# A helical minibinder against the UPF0145 protein Clocl_2582

The surface that the binder covers on the bacterial UPF0145 protein Clocl_2582 has three parts: a helical face rich in aromatic and aliphatic side chains, neighboring strands, and a short, glycine-rich loop between those strands. The binder is a helical protein of 75 residues.

Target sequence: MIITTTPSIEGKKIMEYKGIVFGEVVSGVNFIKDFAAGLTNFFGGRSNSYEGELVEARENAIAEMKKRAERMGANAVVGVDIDYEVLGQGNMLMVIASGTAVVVQ

Starting binder: SPRALEEFERSMEEIEQINQELLRRAAEKKGGPLSEAERKRAVELYGDLVADATERGLSLEEMRRRALQLVDEIQ

Predicted starting complex, target first:
Amino acid sequence: MIITTTPSIEGKKIMEYKGIVFGEVVSGVNFIKDFAAGLTNFFGGRSNSYEGELVEARENAIAEMKKRAERMGANAVVGVDIDYEVLGQGNMLMVIASGTAVVVQ
Amino acid sequence: SPRALEEFERSMEEIEQINQELLRRAAEKKGGPLSEAERKRAVELYGDLVADATERGLSLEEMRRRALQLVDEIQ
Repeated sequence: MIITTTPSIEGKKIMEYKGIVFGEVVSGVNFIKDFAAGLTNFFGGRSNSYEGELVEARENAIAEMKKRAERMGANAVVGVDIDYEVLGQGNMLMVIASGTAVVVQ
Repeated sequence: SPRALEEFERSMEEIEQINQELLRRAAEKKGGPLSEAERKRAVELYGDLVADATERGLSLEEMRRRALQLVDEIQ
């Protein structure tokens, strides 16, 4: 399945619009526990970057969006956007992938 | 939103800084560098505190205050 931020796929024609799809992931207590566990891995107490956890959250949000698009009978998702919302006291993140599920040829 | 990601990143950086201050104060109280076991205990105590604070919705300021109270428990 092709996943793209562009509104179309060069060289392919959109044959059907299946609808809007989303994938959401909330980084919560489990994310914080994994982040805190990484704090012992650096000499002098510098933490592992939370960037790895953020990448994983984005990948998971996209994977959920893809599964939903597949269930709709799409073979591509166009117009993909990644957005973020802060939850809690600034230490929880919701990652939201969105796009338009389509059939292309 | 882009502001949401920036706010999250600042909060995570502050959580890291609180951990560093905890470790520094524990070493100061001991009068020397922490052992590997002492550092592991500190991270475990701090990790549990951060997880609990996140579930309860405590501010980062309250999290910092409680973290610094852990200095005596590391040894």

The binder's first helix runs from target Tyr84, on a strand, across to target Phe35 and Leu39. Its second helix lies along the target from Val29 to Thr40. All structures and effects on binding here are computed estimates, not measurements. Each mutant is made from the best design so far and compared with it, and every substitution is in the binder.

## 1. Phe8 to Leu, Asn19 to Tyr

The prediction for Phe8 to Leu with Asn19 to Tyr gives their effect on binding as unfavorable. Phe8 originally rests against target Phe31, Asn91, Met92 and Leu93, and Asn19 against target Leu39. The mutant cannot be placed reliably. Leucine may underfill the ring's hydrophobic site, but either substitution could be responsible.

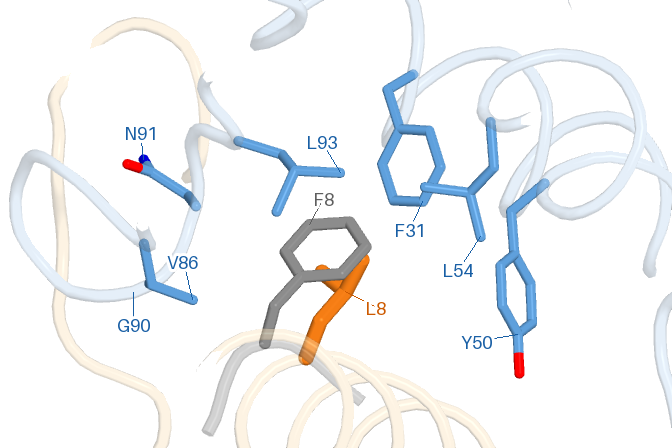
Phe8 to Leu, with the old side chain gray, the new one orange, and target residues including Phe31, Asn91 and Leu93 blue. These views use one predicted model apiece and draw its polar contacts as dashes; the description keeps to bonds found in a majority of the models.

## 2. Phe8 to Ser, Tyr46 to Ser

Against this target, Phe8 to Ser with Tyr46 to Ser is predicted to be unfavorable. Small polar groups replace the ring beside target Leu93 and the ring on target Leu39. Lost hydrophobic surface is a plausible cause, although the new binding geometry is too uncertain to interpret.

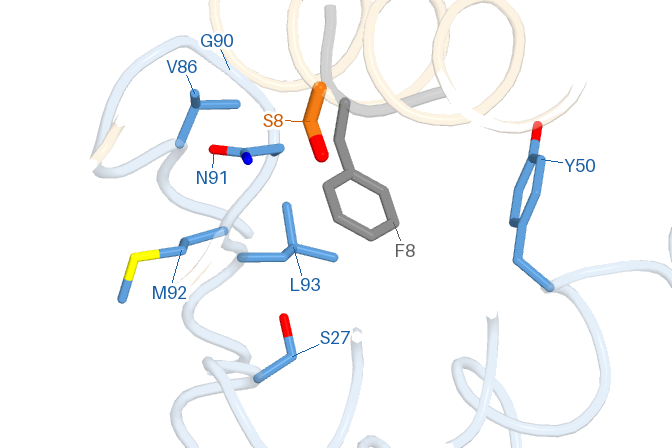
Phe8 to Ser, superimposed on the earlier design's pose, near target Asn91, Met92 and Leu93.

## 3. Met12 to Tyr

The binder is changed by Met12 to Tyr, and modelled binding is impaired. The flexible methionine fits among target Phe31, Ile32, Phe35 and Tyr50, where a rigid ring may be harder to accommodate. No dependable complex emerges, and the starting design stays in place.

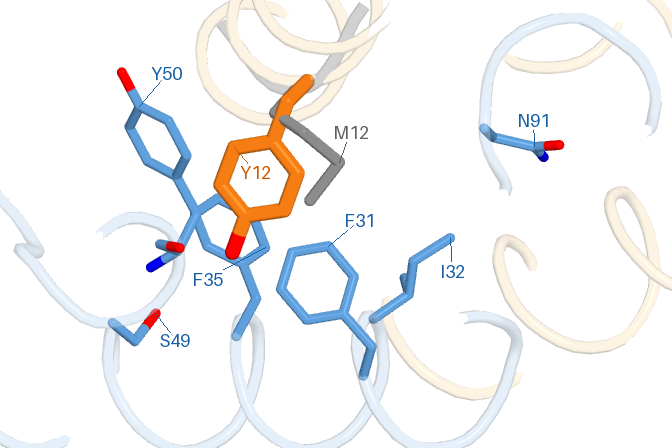
Met12 to Tyr among target Phe31, Ile32, Phe35 and Tyr50.

## 4. Glu16 to Ala, Arg24 to Glu

For Glu16 to Ala with Arg24 to Glu, the computed effect on binding is favorable. Position 16 trades a hydrogen bond to target Ser47 for a glancing contact with target Leu39. Position 24, further along the first helix, has no persistent partner in either form. Alanine may help by stabilizing the helix and removing charge beside a nonpolar patch, but its share cannot be isolated. Both substitutions are carried forward.

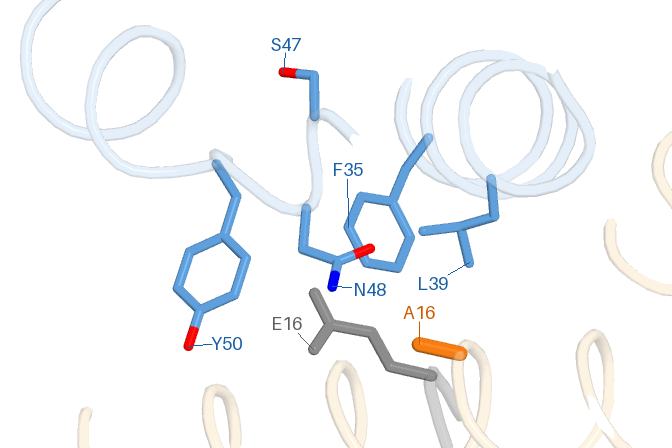
Glu16 to Ala near target Phe35, Leu39 and Ser47.

## 5. Val43 to Gly

At this interface, Val43 to Gly is predicted to be strongly favorable. Valine, in the second helix, presses on target Ala37 and Thr40, which glycine only grazes. Binder Ile15 and Thr54 now reach target Ile32, while binder Phe8 exchanges target Phe31 for Tyr50. Glycine usually costs helix stability, so the gain suggests that removing the branched side chain lets the binder sit better. Gly43 is retained.

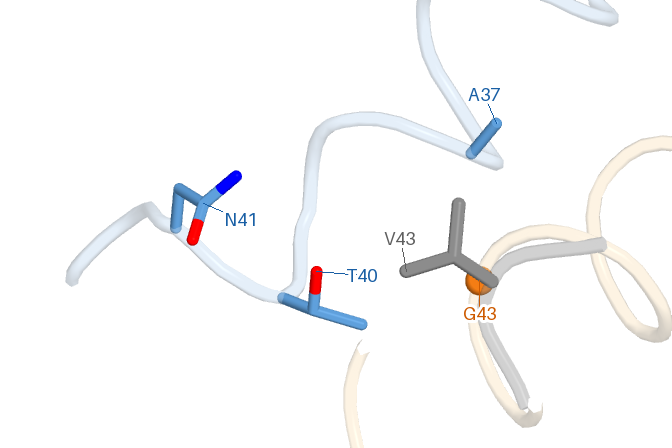
Val43 to Gly opposite target Ala37, Thr40 and Asn41.

## 6. Ala16 to Leu, Val50 to Ile

The binder receives Ala16 to Leu and Val50 to Ile, and a large impairment of predicted binding follows. Position 16 still meets target Leu39, and position 50 still meets target Ile32 and Ala36. The unchanged partners do not explain the loss, though the larger side chains may crowd sites already filled.

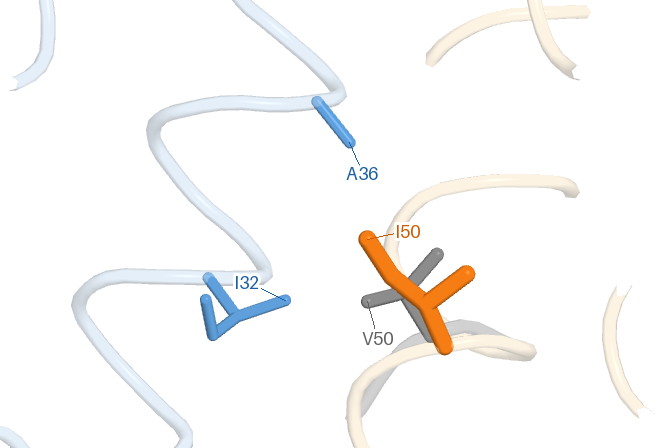
Val50 to Ile beside target Ile32 and Ala36.

## 7. Ser1 to Asn, Met12 to Tyr

The computed effect of Ser1 to Asn with Met12 to Tyr on binding is strongly unfavorable. The binder's first residue keeps its backbone hydrogen bond to target Asp83 but loses its backbone pairing with target Tyr84. Tyr12 adds target Phe31 to methionine's partners, and binder Leu5 reaches target Leu93. The extra packing apparently cannot offset a loosened terminus, an ill-fitting ring, or both.

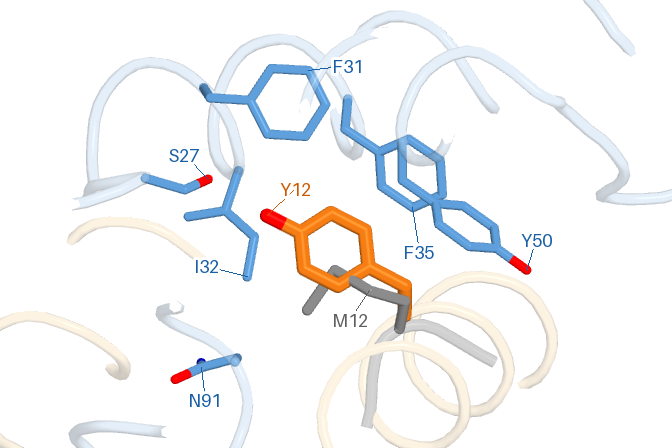
Met12 to Tyr with target Phe31, Ile32, Phe35, Tyr50 and Asn91.

## 8. Ser59 to Gln

Toward this target, Ser59 to Gln has essentially no predicted effect. Either residue, in the loop before the third helix, only brushes target Gln89. Binder Thr54 gains packing against target Asn91 without evident benefit, and serine stays.

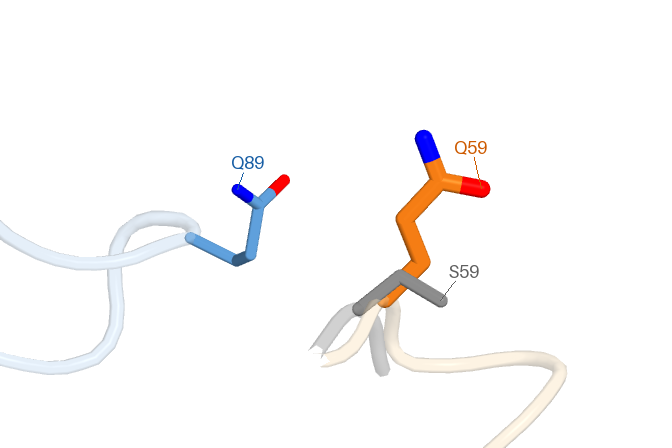
Ser59 to Gln near target Gln89.

## 9. Gly57 to Gln, Leu60 to His

The binder is altered by Gly57 to Gln and Leu60 to His, and modelled binding is enhanced. Loop position 57 remains at the fringe of target Gln89. Leu60, in the third helix, scarcely reaches that residue, whereas histidine hydrogen bonds to its backbone and to target Asn91. Binder Thr54 also packs against target Asn91. Matching this polar edge is the likelier source of the gain, though neither substitution is tested alone. Both are kept.

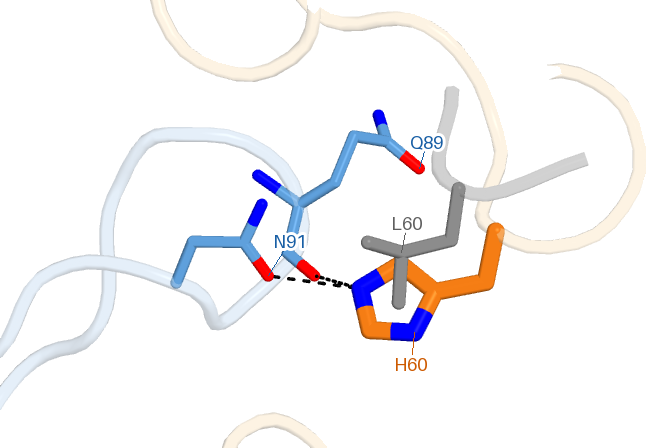
Leu60 to His beside target Gln89 and Asn91.

## 10. Leu5 to Phe, Tyr46 to Ile

The prediction for Leu5 to Phe with Tyr46 to Ile is strongly unfavorable for binding. Position 5 holds target Leu54 but loses target Tyr84, and position 46 largely withdraws from target Ala36. Binder Met12 and Ile15 leave target Ile32, and binder Val50 leaves target Ala36. New contacts with target Phe31 and Asn91 do not compensate, suggesting that both helices sit less well.

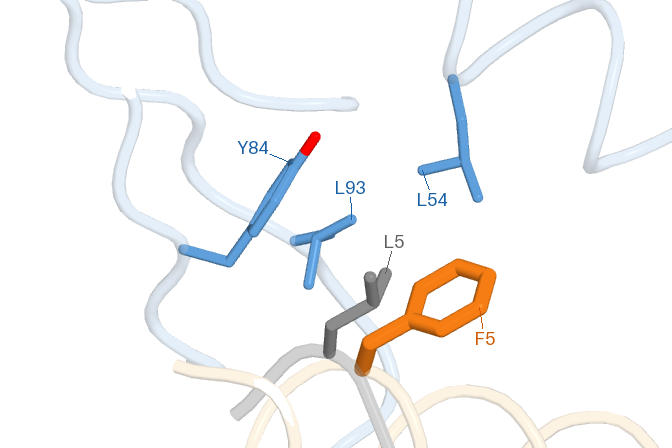
Leu5 to Phe among target Leu54, Tyr84 and Leu93.

## 11. Met12 to Phe, Leu23 to Phe

On this surface, Met12 to Phe with Leu23 to Phe is computed to be unfavorable. Position 12 gains target Phe31 and loses target Asn91, while position 23 stays on target Thr40. Binder Ser11 gains a hydrogen bond to target Asn91, but binder Thr54 parts from target Ile32. A ring at position 12 may again disturb the surrounding fit, even without a hydroxyl.

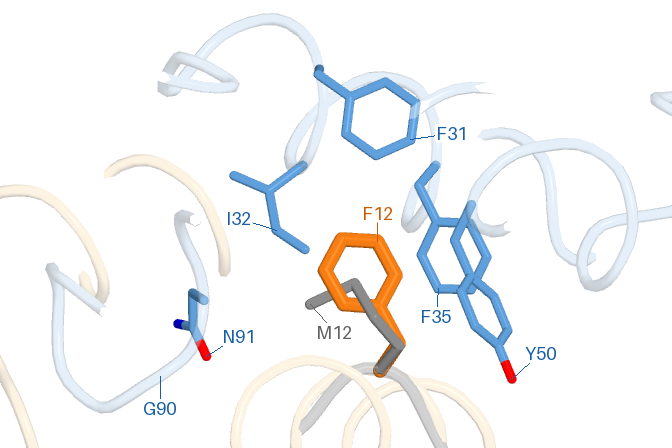
Met12 to Phe among target Phe31, Ile32, Phe35 and Tyr50.

## 12. Lys40 to Ala

The binder is changed by Lys40 to Ala, with no net effect on predicted binding. Neither side chain at this second-helix position engages the target consistently, which probably explains the tolerance, although binder Val50 loses contact with target Ile32. Lysine remains.

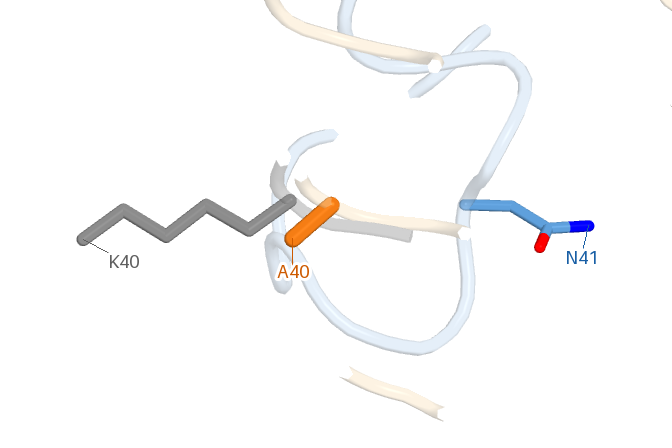
Lys40 to Ala near target Asn41.

## 13. Arg39 to Ile

For Arg39 to Ile, the expected effect on binding is about nil. The backbone hydrogen bond from this second-helix position to target Thr40 survives, as it needs no particular binder side chain. Isoleucine adds packing on the same threonine to no clear advantage and is not adopted.

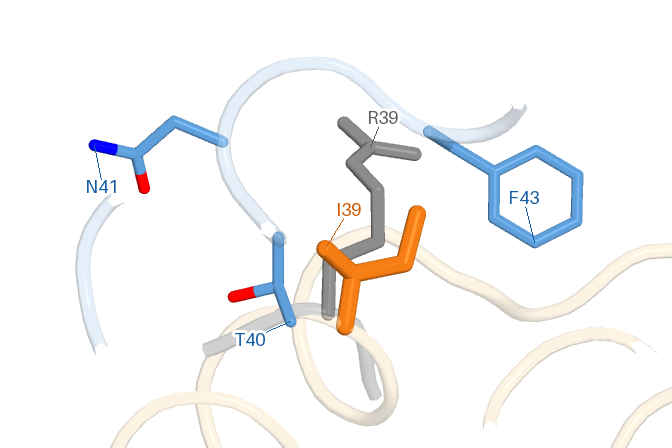
Arg39 to Ile beside target Thr40, Asn41 and Phe43.

## 14. Phe8 to Gln, Asp48 to Glu

Against this target, Phe8 to Gln with Asp48 to Glu is predicted to be unfavorable. Either acid forms a salt bridge with target Lys33. Gln8 hydrogen bonds to target Tyr50 and keeps target Leu93, but gives up the ring's packing on target Leu54, Asn91 and Met92. Binder Met12 and His60 also lose contacts. A polar bond seems a poor exchange for burying an aromatic ring here.

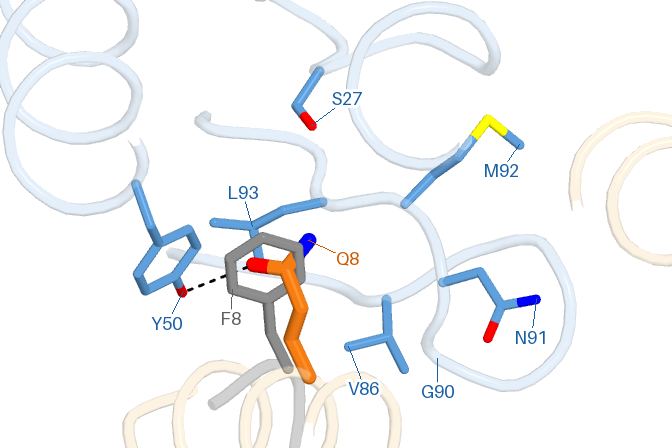
Phe8 to Gln with target Tyr50, Asn91, Met92 and Leu93.

## 15. Ala4 to Ser

The binder receives Ala4 to Ser, and computed binding is essentially unchanged. Near the start of the first helix, serine preserves the packing on target Tyr84 and Glu85 and adds a hydrogen bond to that tyrosine's backbone. The bond may merely repay the cost of shedding water. Alanine stays.

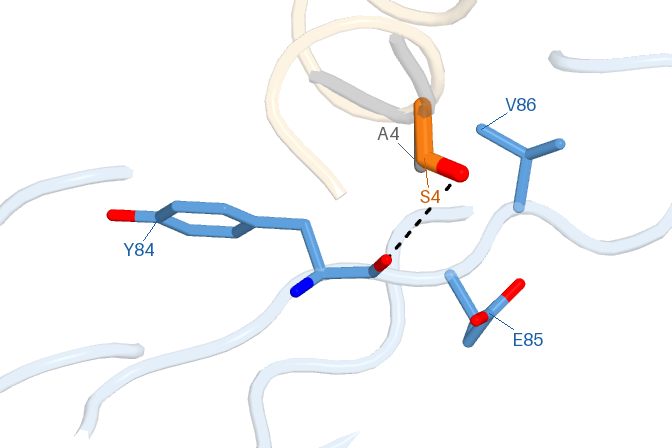
Ala4 to Ser against target Tyr84, Glu85 and Val86.

## 16. Ala4 to Val, Leu23 to His

The modelled effect of Ala4 to Val with Leu23 to His on binding is unfavorable. Both positions keep their packing partners, and His23 adds a hydrogen bond to target Thr40. Binder Ser1, however, loses its backbone bonds to target Asp83 and Tyr84. The bulkier valine may lift the terminus off the strand.

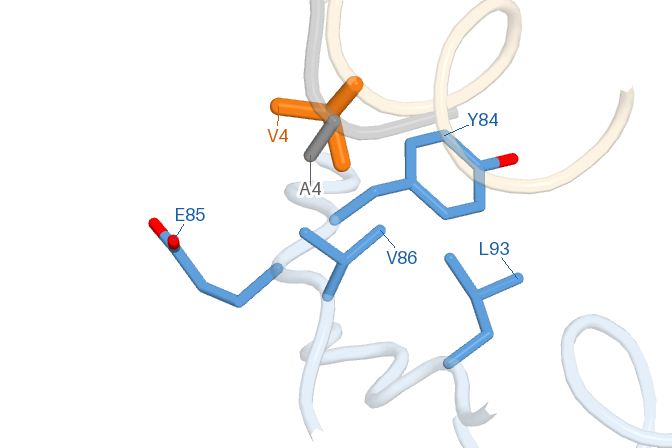
Ala4 to Val near target Tyr84, Glu85, Val86 and Leu93.

## 17. Met12 to Trp, Ala42 to His

At this interface, Met12 to Trp with Ala42 to His is expected to be unfavorable. Position 42 only skims target Thr40 in either form. Tryptophan reaches target Ala36 and hydrogen bonds to the backbone of target Asn91, but abandons target Tyr50. Its bulk may displace its neighbors, since binder Phe8 loses target Leu54 and binder Ile15 loses target Ile32 and Phe35.

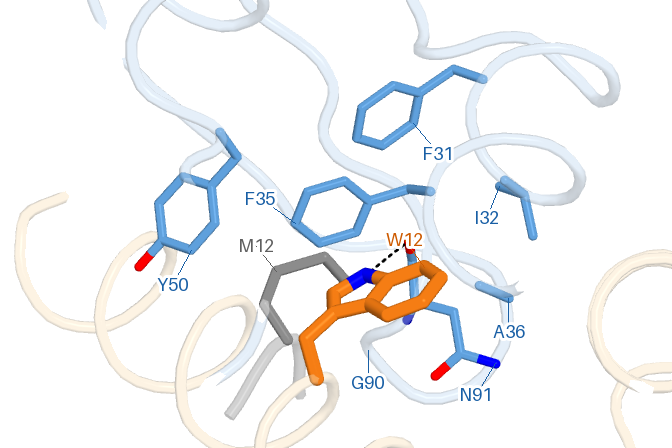
Met12 to Trp among target Ile32, Phe35, Ala36, Tyr50 and Asn91.

## 18. Ile15 to Pro

The binder is altered by Ile15 to Pro, and predicted binding is severely impaired. Isoleucine covers target Ile32 and Phe35, whereas the mutant has no trustworthy placement. Proline lacks the amide hydrogen that a helix needs, so it probably distorts the first helix as well as removing that packing.

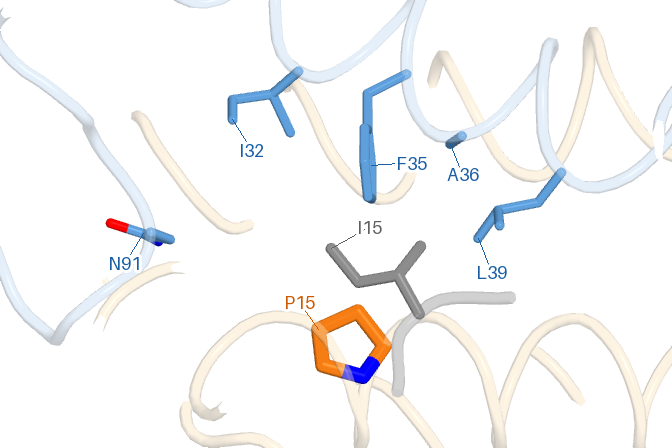
Ile15 to Pro near target Ile32, Phe35 and Leu39.

## The resulting design

The best design overall is mutant 9, which carries Glu16 to Ala, Arg24 to Glu, Val43 to Gly, Gly57 to Gln and Leu60 to His. It is predicted to bind far better than the start, and its interface is modelled with confidence.

Final binder: SPRALEEFERSMEEIAQINQELLERAAEKKGGPLSEAERKRAGELYGDLVADATERQLSHEEMRRRALQLVDEIQ

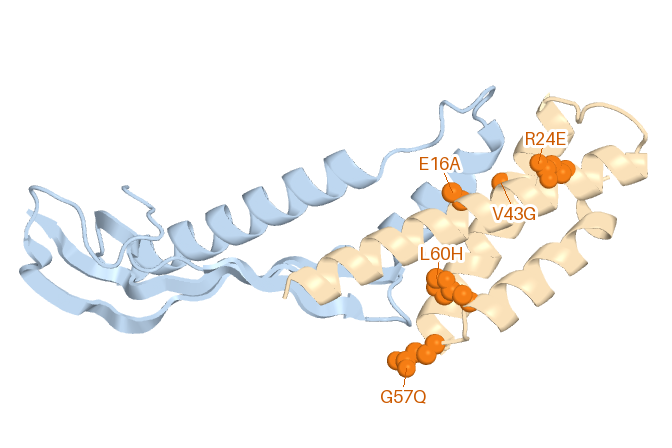
The whole final complex, with the target pale blue, the binder pale orange, and side chains that differ from the start as orange spheres.

## What this target wants from a binder

The predictions favor a closely fitted hydrophobic stripe on the binder's first helix: Leu5 against target Leu54 and Tyr84, aromatic Phe8 beside target Met92 and Leu93, and flexible Met12 with aliphatic Ile15 over target Ile32 and Phe35. On the second helix, Tyr46 and Val50 cover target Ala36, and glycine is much preferred to valine at position 43. Small residues also appear to suit binder positions 4 and 16.

Around this core, the favored design places polar partners. The Ser1 backbone bonds to target Asp83 and Tyr84, an acid at position 48 pairs with target Lys33, and Thr54 and His60 hydrogen bond to target Asn91. Binder positions 39, 40 and 59 tolerate the substitutions tried.

The predictions argue against aromatic rings at binder position 12 and proline at position 15. Less certainly, because the evidence comes from paired substitutions, they also discourage replacing Phe8 or Tyr46 with smaller residues and adding hydrophobic bulk at positions 4, 5, 16 and 50.